The binder covers a surface where several loops of the target meet its strands and helices, bringing small polar side chains together with aromatic rings and arginines. The target is an NlpC/P60 domain-containing protein from Portibacter, possibly a single domain of it, and the binder is a helical minibinder of 63 residues.

Target sequence: MESDTERSDRQKRKRIIKTAQKYIGTKYRTGGKTPRGFDCSGFSSYVFSKNNIKLGANSSSQSLQGHPVKIKDLQPGDLIFFGSKKRINHVGIVTKQSRKELRMIHASSSRGIIEEDITNSSYWQKRIVGGRRVI

Starting binder: MTAQEKFQRFIRRLAKQASEEILYAADMLAEQLADSESEAEARRKLRAFKRALRRMLRKERRQ

Predicted structure:
Amino acid sequence: MESDTERSDRQKRKRIIKTAQKYIGTKYRTGGKTPRGFDCSGFSSYVFSKNNIKLGANSSSQSLQGHPVKIKDLQPGDLIFFGSKKRINHVGIVTKQSRKELRMIHASSSRGIIEEDITNSSYWQKRIVGGRRVI
Amino acid sequence: MTAQEKFQRFIRRLAKQASEEILYAADMLAEQLADSESEAEARRKLRAFKRALRRMLRKERRQ
Repeated sequence: MESDTERSDRQKRKRIIKTAQKYIGTKYRTGGKTPRGFDCSGFSSYVFSKNNIKLGANSSSQSLQGHPVKIKDLQPGDLIFFGSKKRINHVGIVTKQSRKELRMIHASSSRGIIEEDITNSSYWQKRIVGGRRVI
Repeated sequence: MTAQEKFQRFIRRLAKQASEEILYAADMLAEQLADSESEAEARRKLRAFKRALRRMLRKERRQ
């Protein structure tokens, strides 16, 4: 049986994902922070601001917000960060995490706002730095 | 055009011929350009990033 707190959190996560999905197909714009075009951290910042959560201006600052979450414990609406220990380079919004699947919505410089499965991407998997829960 | 706009144009052209891995590398570089503290820094990064991505593309073509 789900508690009132658990239901509220699940609903908030659903609203964040619904907001993010609204902008699938929006063009990438370097330094972009609005629906005219987003970059990776501009997209996450915009989506969360629509849900009354303020994020930092770039992926590095966002990677320090909230509390850390192990990749296996990510939930829809958590943030996932990519780069190296020296530098965070990219951020996505998790849409699914299970034993079989890890999915995110993010701003791709070549494809705009997309949702994609990164479960079997050696490129992204090798570059995961960590997750953050800001909800 | 700013360095950011030039990079975005370069990536659109690259996408016509590059593999997913090269385009993922471009995703990892794009915010670094936007984070530049000056136009001079941005232009230095632009030159370096284009060289790196072109090298990756040439490497693919030799395979």

The binder's first helix touches the target loops around Thr30 and Ser109. Its second helix supplies most of the interface, running from target Tyr123 and Trp124 to target Ser59 and Arg87. Both the structures and the effects on binding are computational predictions and have not been measured experimentally. Each variant is made from the best design so far, called the reference, and compared with it.

The first variant combines D27F and E31R. Binder Asp27 hydrogen-bonds to target Ser108 and Ser109, and binder Glu31 to target Ser41 and Ser59. The calculation strongly disfavors the pair and finds no reliable placement for the binder. Carboxylates readily accept hydrogen bonds from serines, a role that phenylalanine and arginine probably cannot take over.

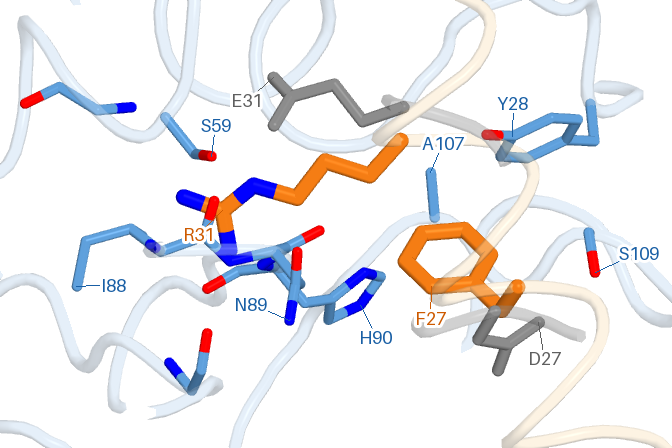
D27F and E31R overlaid on the reference pose near target Ser59, His90 and Ser109, with old side chains gray, new ones orange and target residues blue. Here and below, any dashes link polar atoms that lie close in one sampled model; only those that persist from model to model count as bonds in the text.

Next come Q8E and Y24H. Binder Gln8 hydrogen-bonds to the target backbone at Tyr28 and Thr30, while binder Tyr24 rests against target Tyr123 and Trp124. This variant underperforms badly in silico. Glu8 bonds to target Thr30 and touches Arg29, and His24 keeps both aromatic neighbors, adding a hydrogen bond to Trp124. Elsewhere, contacts shift, and binder Gln32 loses its bond to target Asn89. The smaller ring may seat the helix less well, though the two effects cannot be separated.

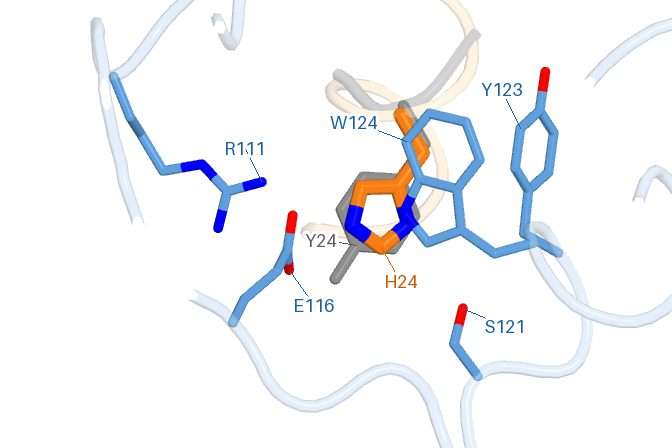
Y24H beside target Tyr123 and Trp124.

Y24D changes the same tyrosine, while Q32M replaces a glutamine that touches target Arg87 and bonds to Asn89. Together they are expected to hurt greatly, and the binding mode becomes uncertain. Aspartate likely suits the aromatic patch poorly, and methionine lacks the amide that made the hydrogen bond.

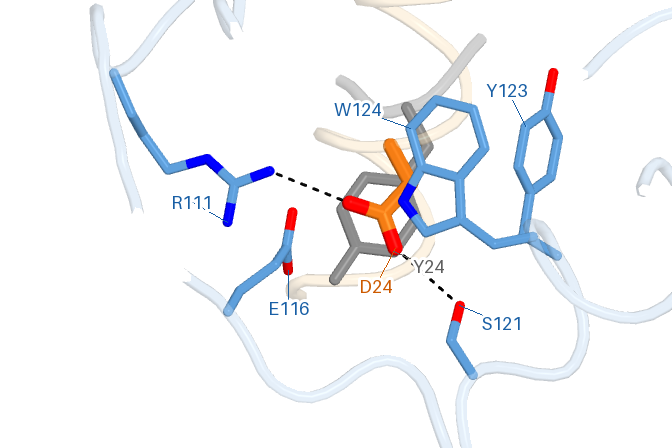
Y24D with target Glu116, Tyr123 and Trp124.

A30L enlarges an alanine lying against target Tyr28, and D35N neutralizes an aspartate that forms a salt bridge with target Arg87. The result is heavily disfavored, with no dependable structure. Crowding at the tyrosine, loss of the charge pair, or both could be responsible.

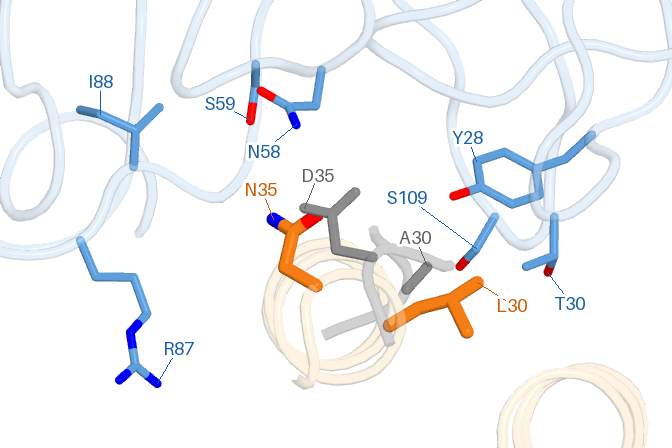
A30L and D35N near target Tyr28, Asn58 and Arg87.

D27E and E31D exchange the lengths of the two acids that bond to the target's serines. The variant underperforms by a wide margin, and its position on the target is unresolved. Since both charges are preserved, reach and geometry appear to matter at one or both sites.

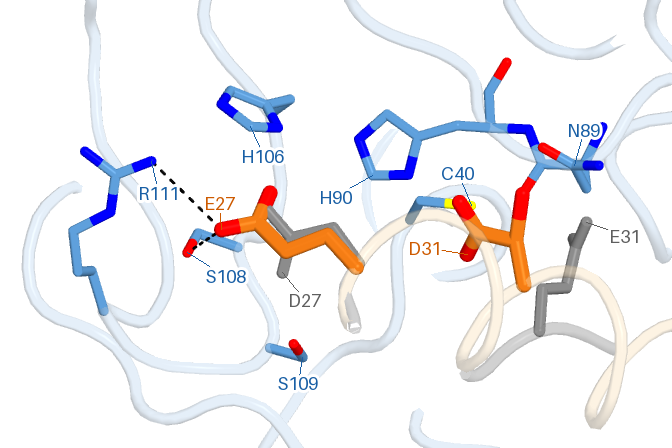
D27E and E31D among target Cys40, Ser108 and Ser109.

Y24H, at the aromatic patch, is now paired with A34K, at an alanine that only grazes target Thr30, Gly31 and Asp39. The calculation is firmly against this combination and yields no trustworthy complex. Both histidine variants fare poorly, which casts suspicion on the loss of tyrosine, although lysine may also lack room.

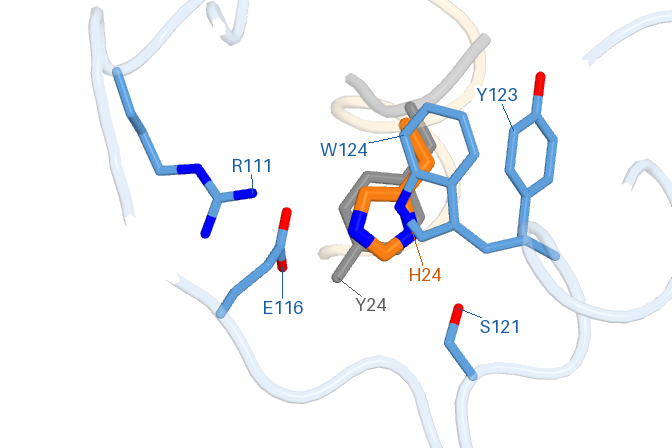
Y24H near target Arg111, Tyr123 and Trp124.

E21Q and Q32E move a negative charge along the second helix. Binder Glu21 contacts target Tyr123, and binder Gln32 bonds to target Asn89. A large loss of binding is expected, and the model cannot place the binder with confidence. Glutamate cannot donate a hydrogen bond as glutamine does, which might outweigh any attraction to target Arg87.

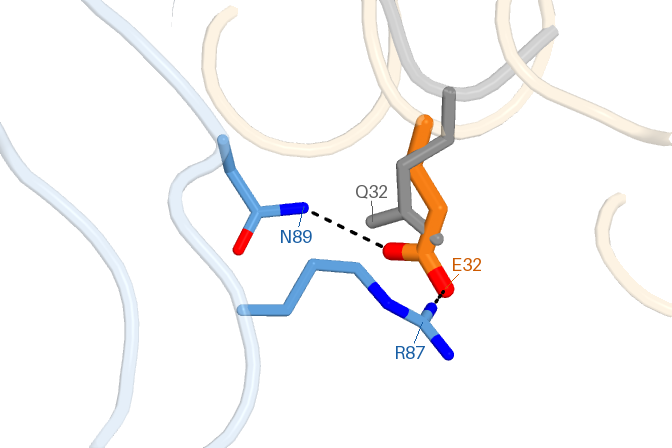
Q32E beside target Arg87 and Asn89.

Another variant joins Q8E to E20R. Binder Gln8 bonds to the backbone of target Tyr28 and Thr30, whereas binder Glu20 has no consistent partner. This pair strongly outperforms the reference in silico and replaces it, so both mutations are carried forward. Glu8 bonds to the backbone and side chain of target Thr30, plausibly securing that loop. Arg20 sits near target Arg111, a like-charge pairing that does not explain a gain. Q8E fared poorly alongside Y24H, and neither mutation here can take sole credit.

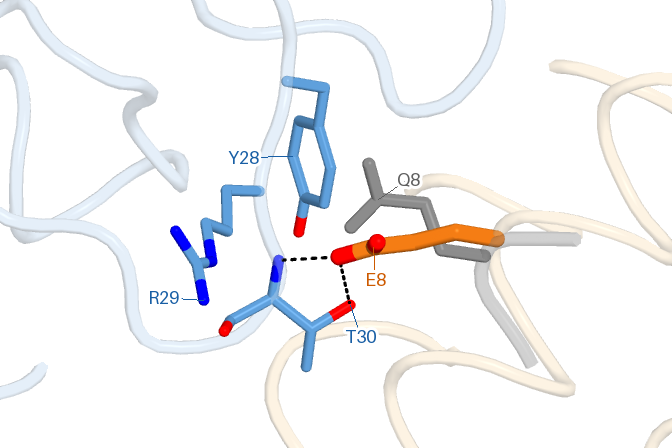
Q8E at target Tyr28, Arg29 and Thr30.

L23R and M28V alter two hydrophobic residues. Binder Leu23 touches target Ser110, and binder Met28 nestles among target Phe82, Gly83, Asn89, Tyr123 and Trp124. The mutations are expected to hurt severely, and no clear binding mode emerges. Valine is probably too short to fill methionine's place, and arginine brings another positive charge toward the loop bearing target Ser110.

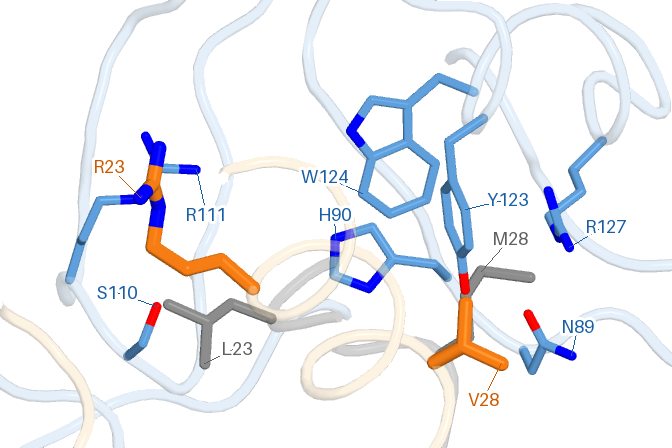
M28V and L23R with target Ser110, Arg111, Tyr123 and Trp124.

E8S shortens the side chain bonded to target Thr30, and E21D shortens one that lay against target Tyr123 in the starting design. The calculation sharply disfavors them, leaving the complex ill defined. Serine may not reach the loop, and aspartate generally supports a helix less well than glutamate.

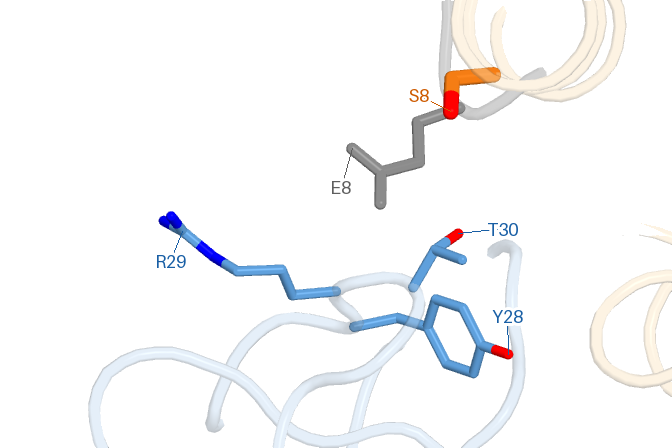
E8S facing target Arg29 and Thr30.

E8K reverses the charge facing target Thr30. Its companion, Y24L, removes a ring that in this reference bonds to target Glu116 as well as touching Tyr123 and Trp124. The variant greatly underperforms in silico and has no reliable pose. Lysine cannot accept hydrogen bonds and leucine has no hydroxyl, so both sites plausibly suffer.

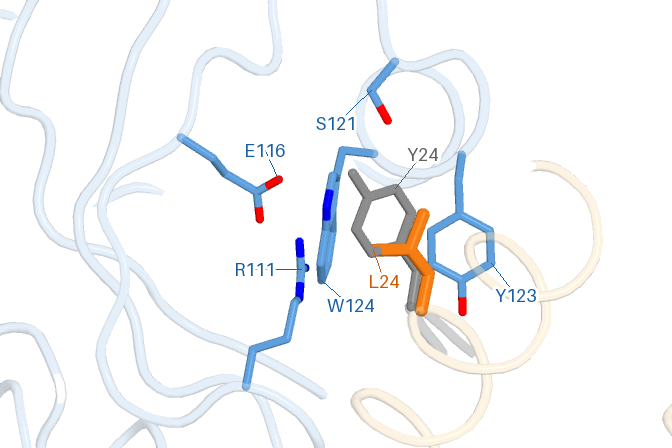
Y24L near target Glu116, Tyr123 and Trp124.

Q4N and E8D each trim one methylene from the first helix, where Gln4 touches target Thr30 and Glu8 hydrogen-bonds to it. The pair is expected to help, and it joins E20R in the new reference. Asn4 keeps its contact, while Asp8 retains the hydrogen bonds and also lies against target Arg29 and Thr30. Farther away, the backbone of binder Ala25 now bonds to target Tyr123 in place of a packing contact. The shorter side chains may let the helix fit the loop more closely.

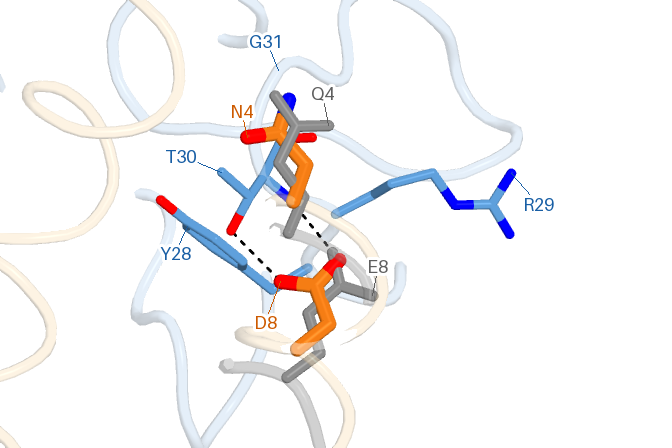
E8D and Q4N along target Arg29, Thr30 and Gly31.

E31L and Q32L put leucines where the binder bonds to target Ser41, Ser59 and Asn89. This variant is strongly disfavored by the calculation. Leu31 touches target Ser59 and Asn89, and Leu32 touches target Arg87, but their predecessors' hydrogen bonds are gone. Nonpolar contact seems a poor substitute on this polar patch.

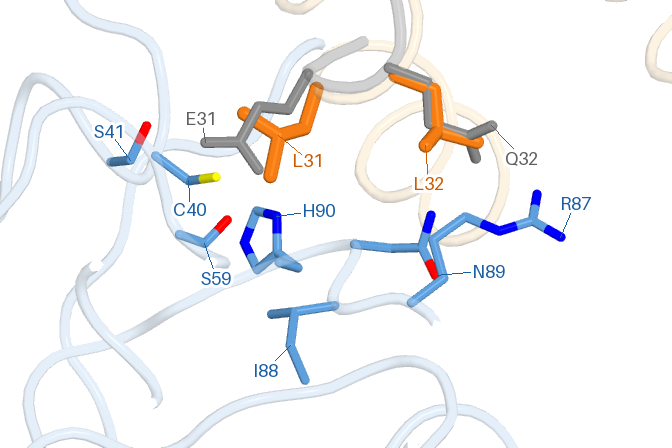
E31L and Q32L with target Ser41, Ser59, Arg87 and Asn89.

D27S and E31Y give hydroxyl groups to the two positions whose acids engage the target's serines. The expected harm is large, and the new contacts cannot be trusted. Although hydroxyls can hydrogen-bond, serine may be too short and tyrosine too bulky to reproduce the arrangement.

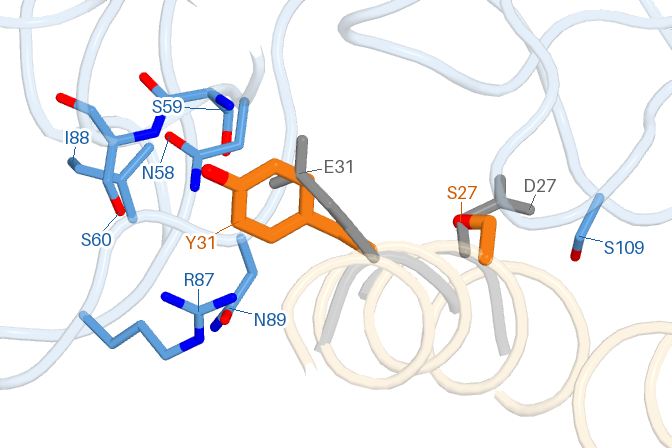
E31Y and D27S overlaid on the reference pose near target Ser59, Asn89 and Ser109.

D8A removes the carboxylate bonded to target Thr30, while A26L enlarges an alanine that just brushes target Ser109. In silico, the variant falls far below the reference and settles into no convincing pose. Lost hydrogen bonds are a likely cause, and leucine may add crowding.

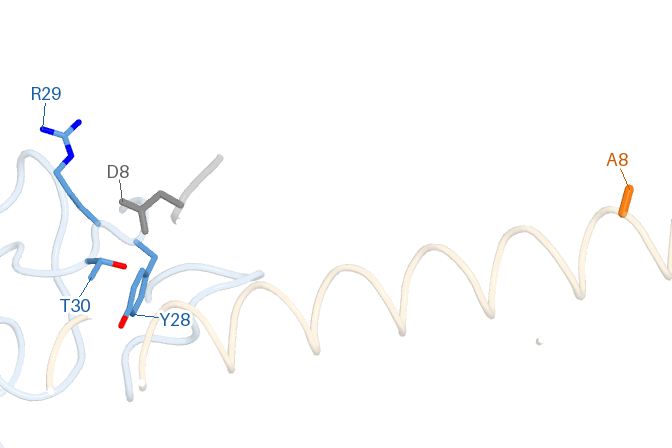
D8A overlaid on the reference pose beside target Arg29 and Thr30.

Y24Q and D27Y take the ring away from target Tyr123 and Trp124 and put one where aspartate bonds to target Ser108 and Ser109. The calculation heavily disfavors this arrangement, and the binder's placement is uncertain. The two sites apparently need different chemistry, so a ring added at one does not compensate for a ring lost at the other.

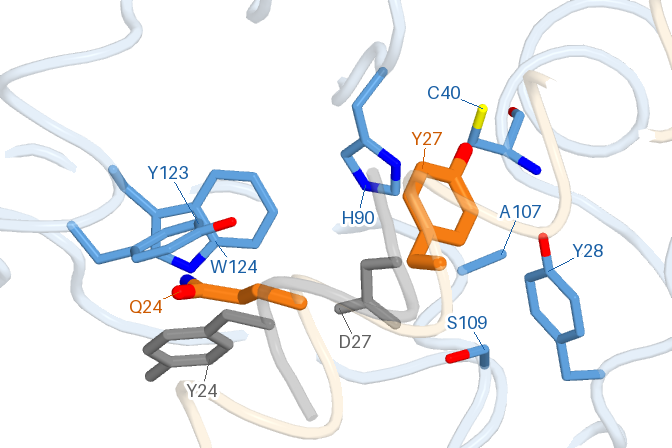
D27Y and Y24Q overlaid on the reference pose near target Ser109, Tyr123 and Trp124.

D8Q restores the original glutamine where aspartate holds target Thr30, and Q32M removes the amide bonded to target Asn89. These mutations are expected to hurt substantially, with no well-defined complex to inspect. Weaker polar pairing at either site could account for this.

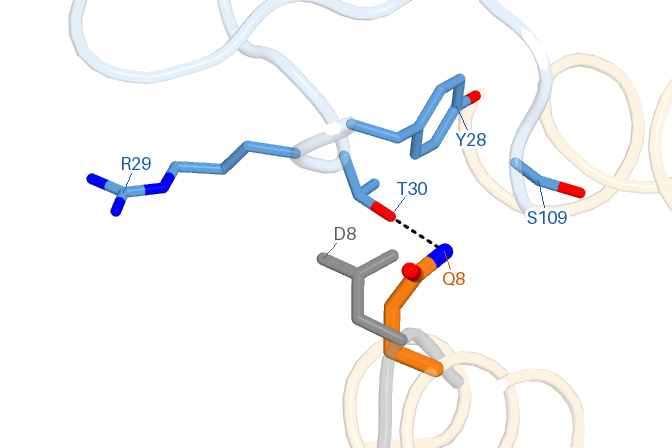
D8Q near target Tyr28, Arg29 and Thr30.

The best design overall carries Q4N, Q8D and E20R. It far outperforms the starting binder in silico, and its interface is modeled with confidence.

Final binder: MTANEKFDRFIRRLAKQASREILYAADMLAEQLADSESEAEARRKLRAFKRALRRMLRKERRQ

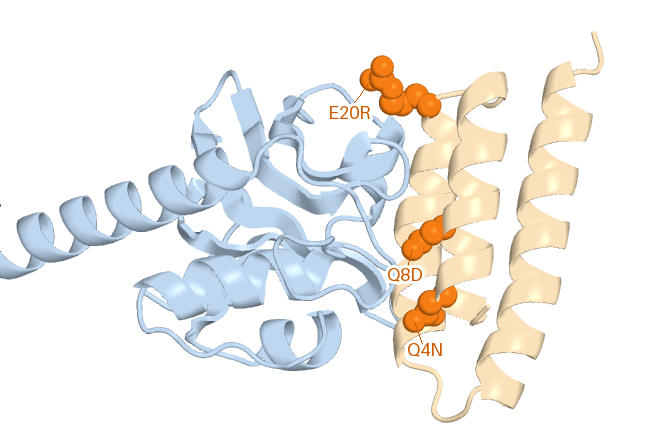
The final complex, with the target pale blue, the binder pale orange and the side chains changed by Q4N, Q8D and E20R as orange spheres.

Because the mutations come in pairs, preferences at single positions remain inferences. On the binder's first helix, the predictions favor an acid at position 8 to hydrogen-bond with target Thr30, best as Asp8 alongside Asn4. On the second, they favor aromatic Tyr24 and long, flexible Met28 against target Tyr123 and Trp124. They also favor closely matched polar groups: binder Asp27 for target Ser108 and Ser109, binder Glu31 for target Ser41 and Ser59, binder Gln32 for target Asn89, and binder Asp35 for target Arg87. Binder Arg20 belongs to the favored design, though its contacts do not show why. The calculations argue against shrinking the hydrophobic residues, replacing or resizing the serine-binding acids, trading hydrogen bonds for nonpolar contact, and adding bulk at binder Ala26, Ala30 or Ala34.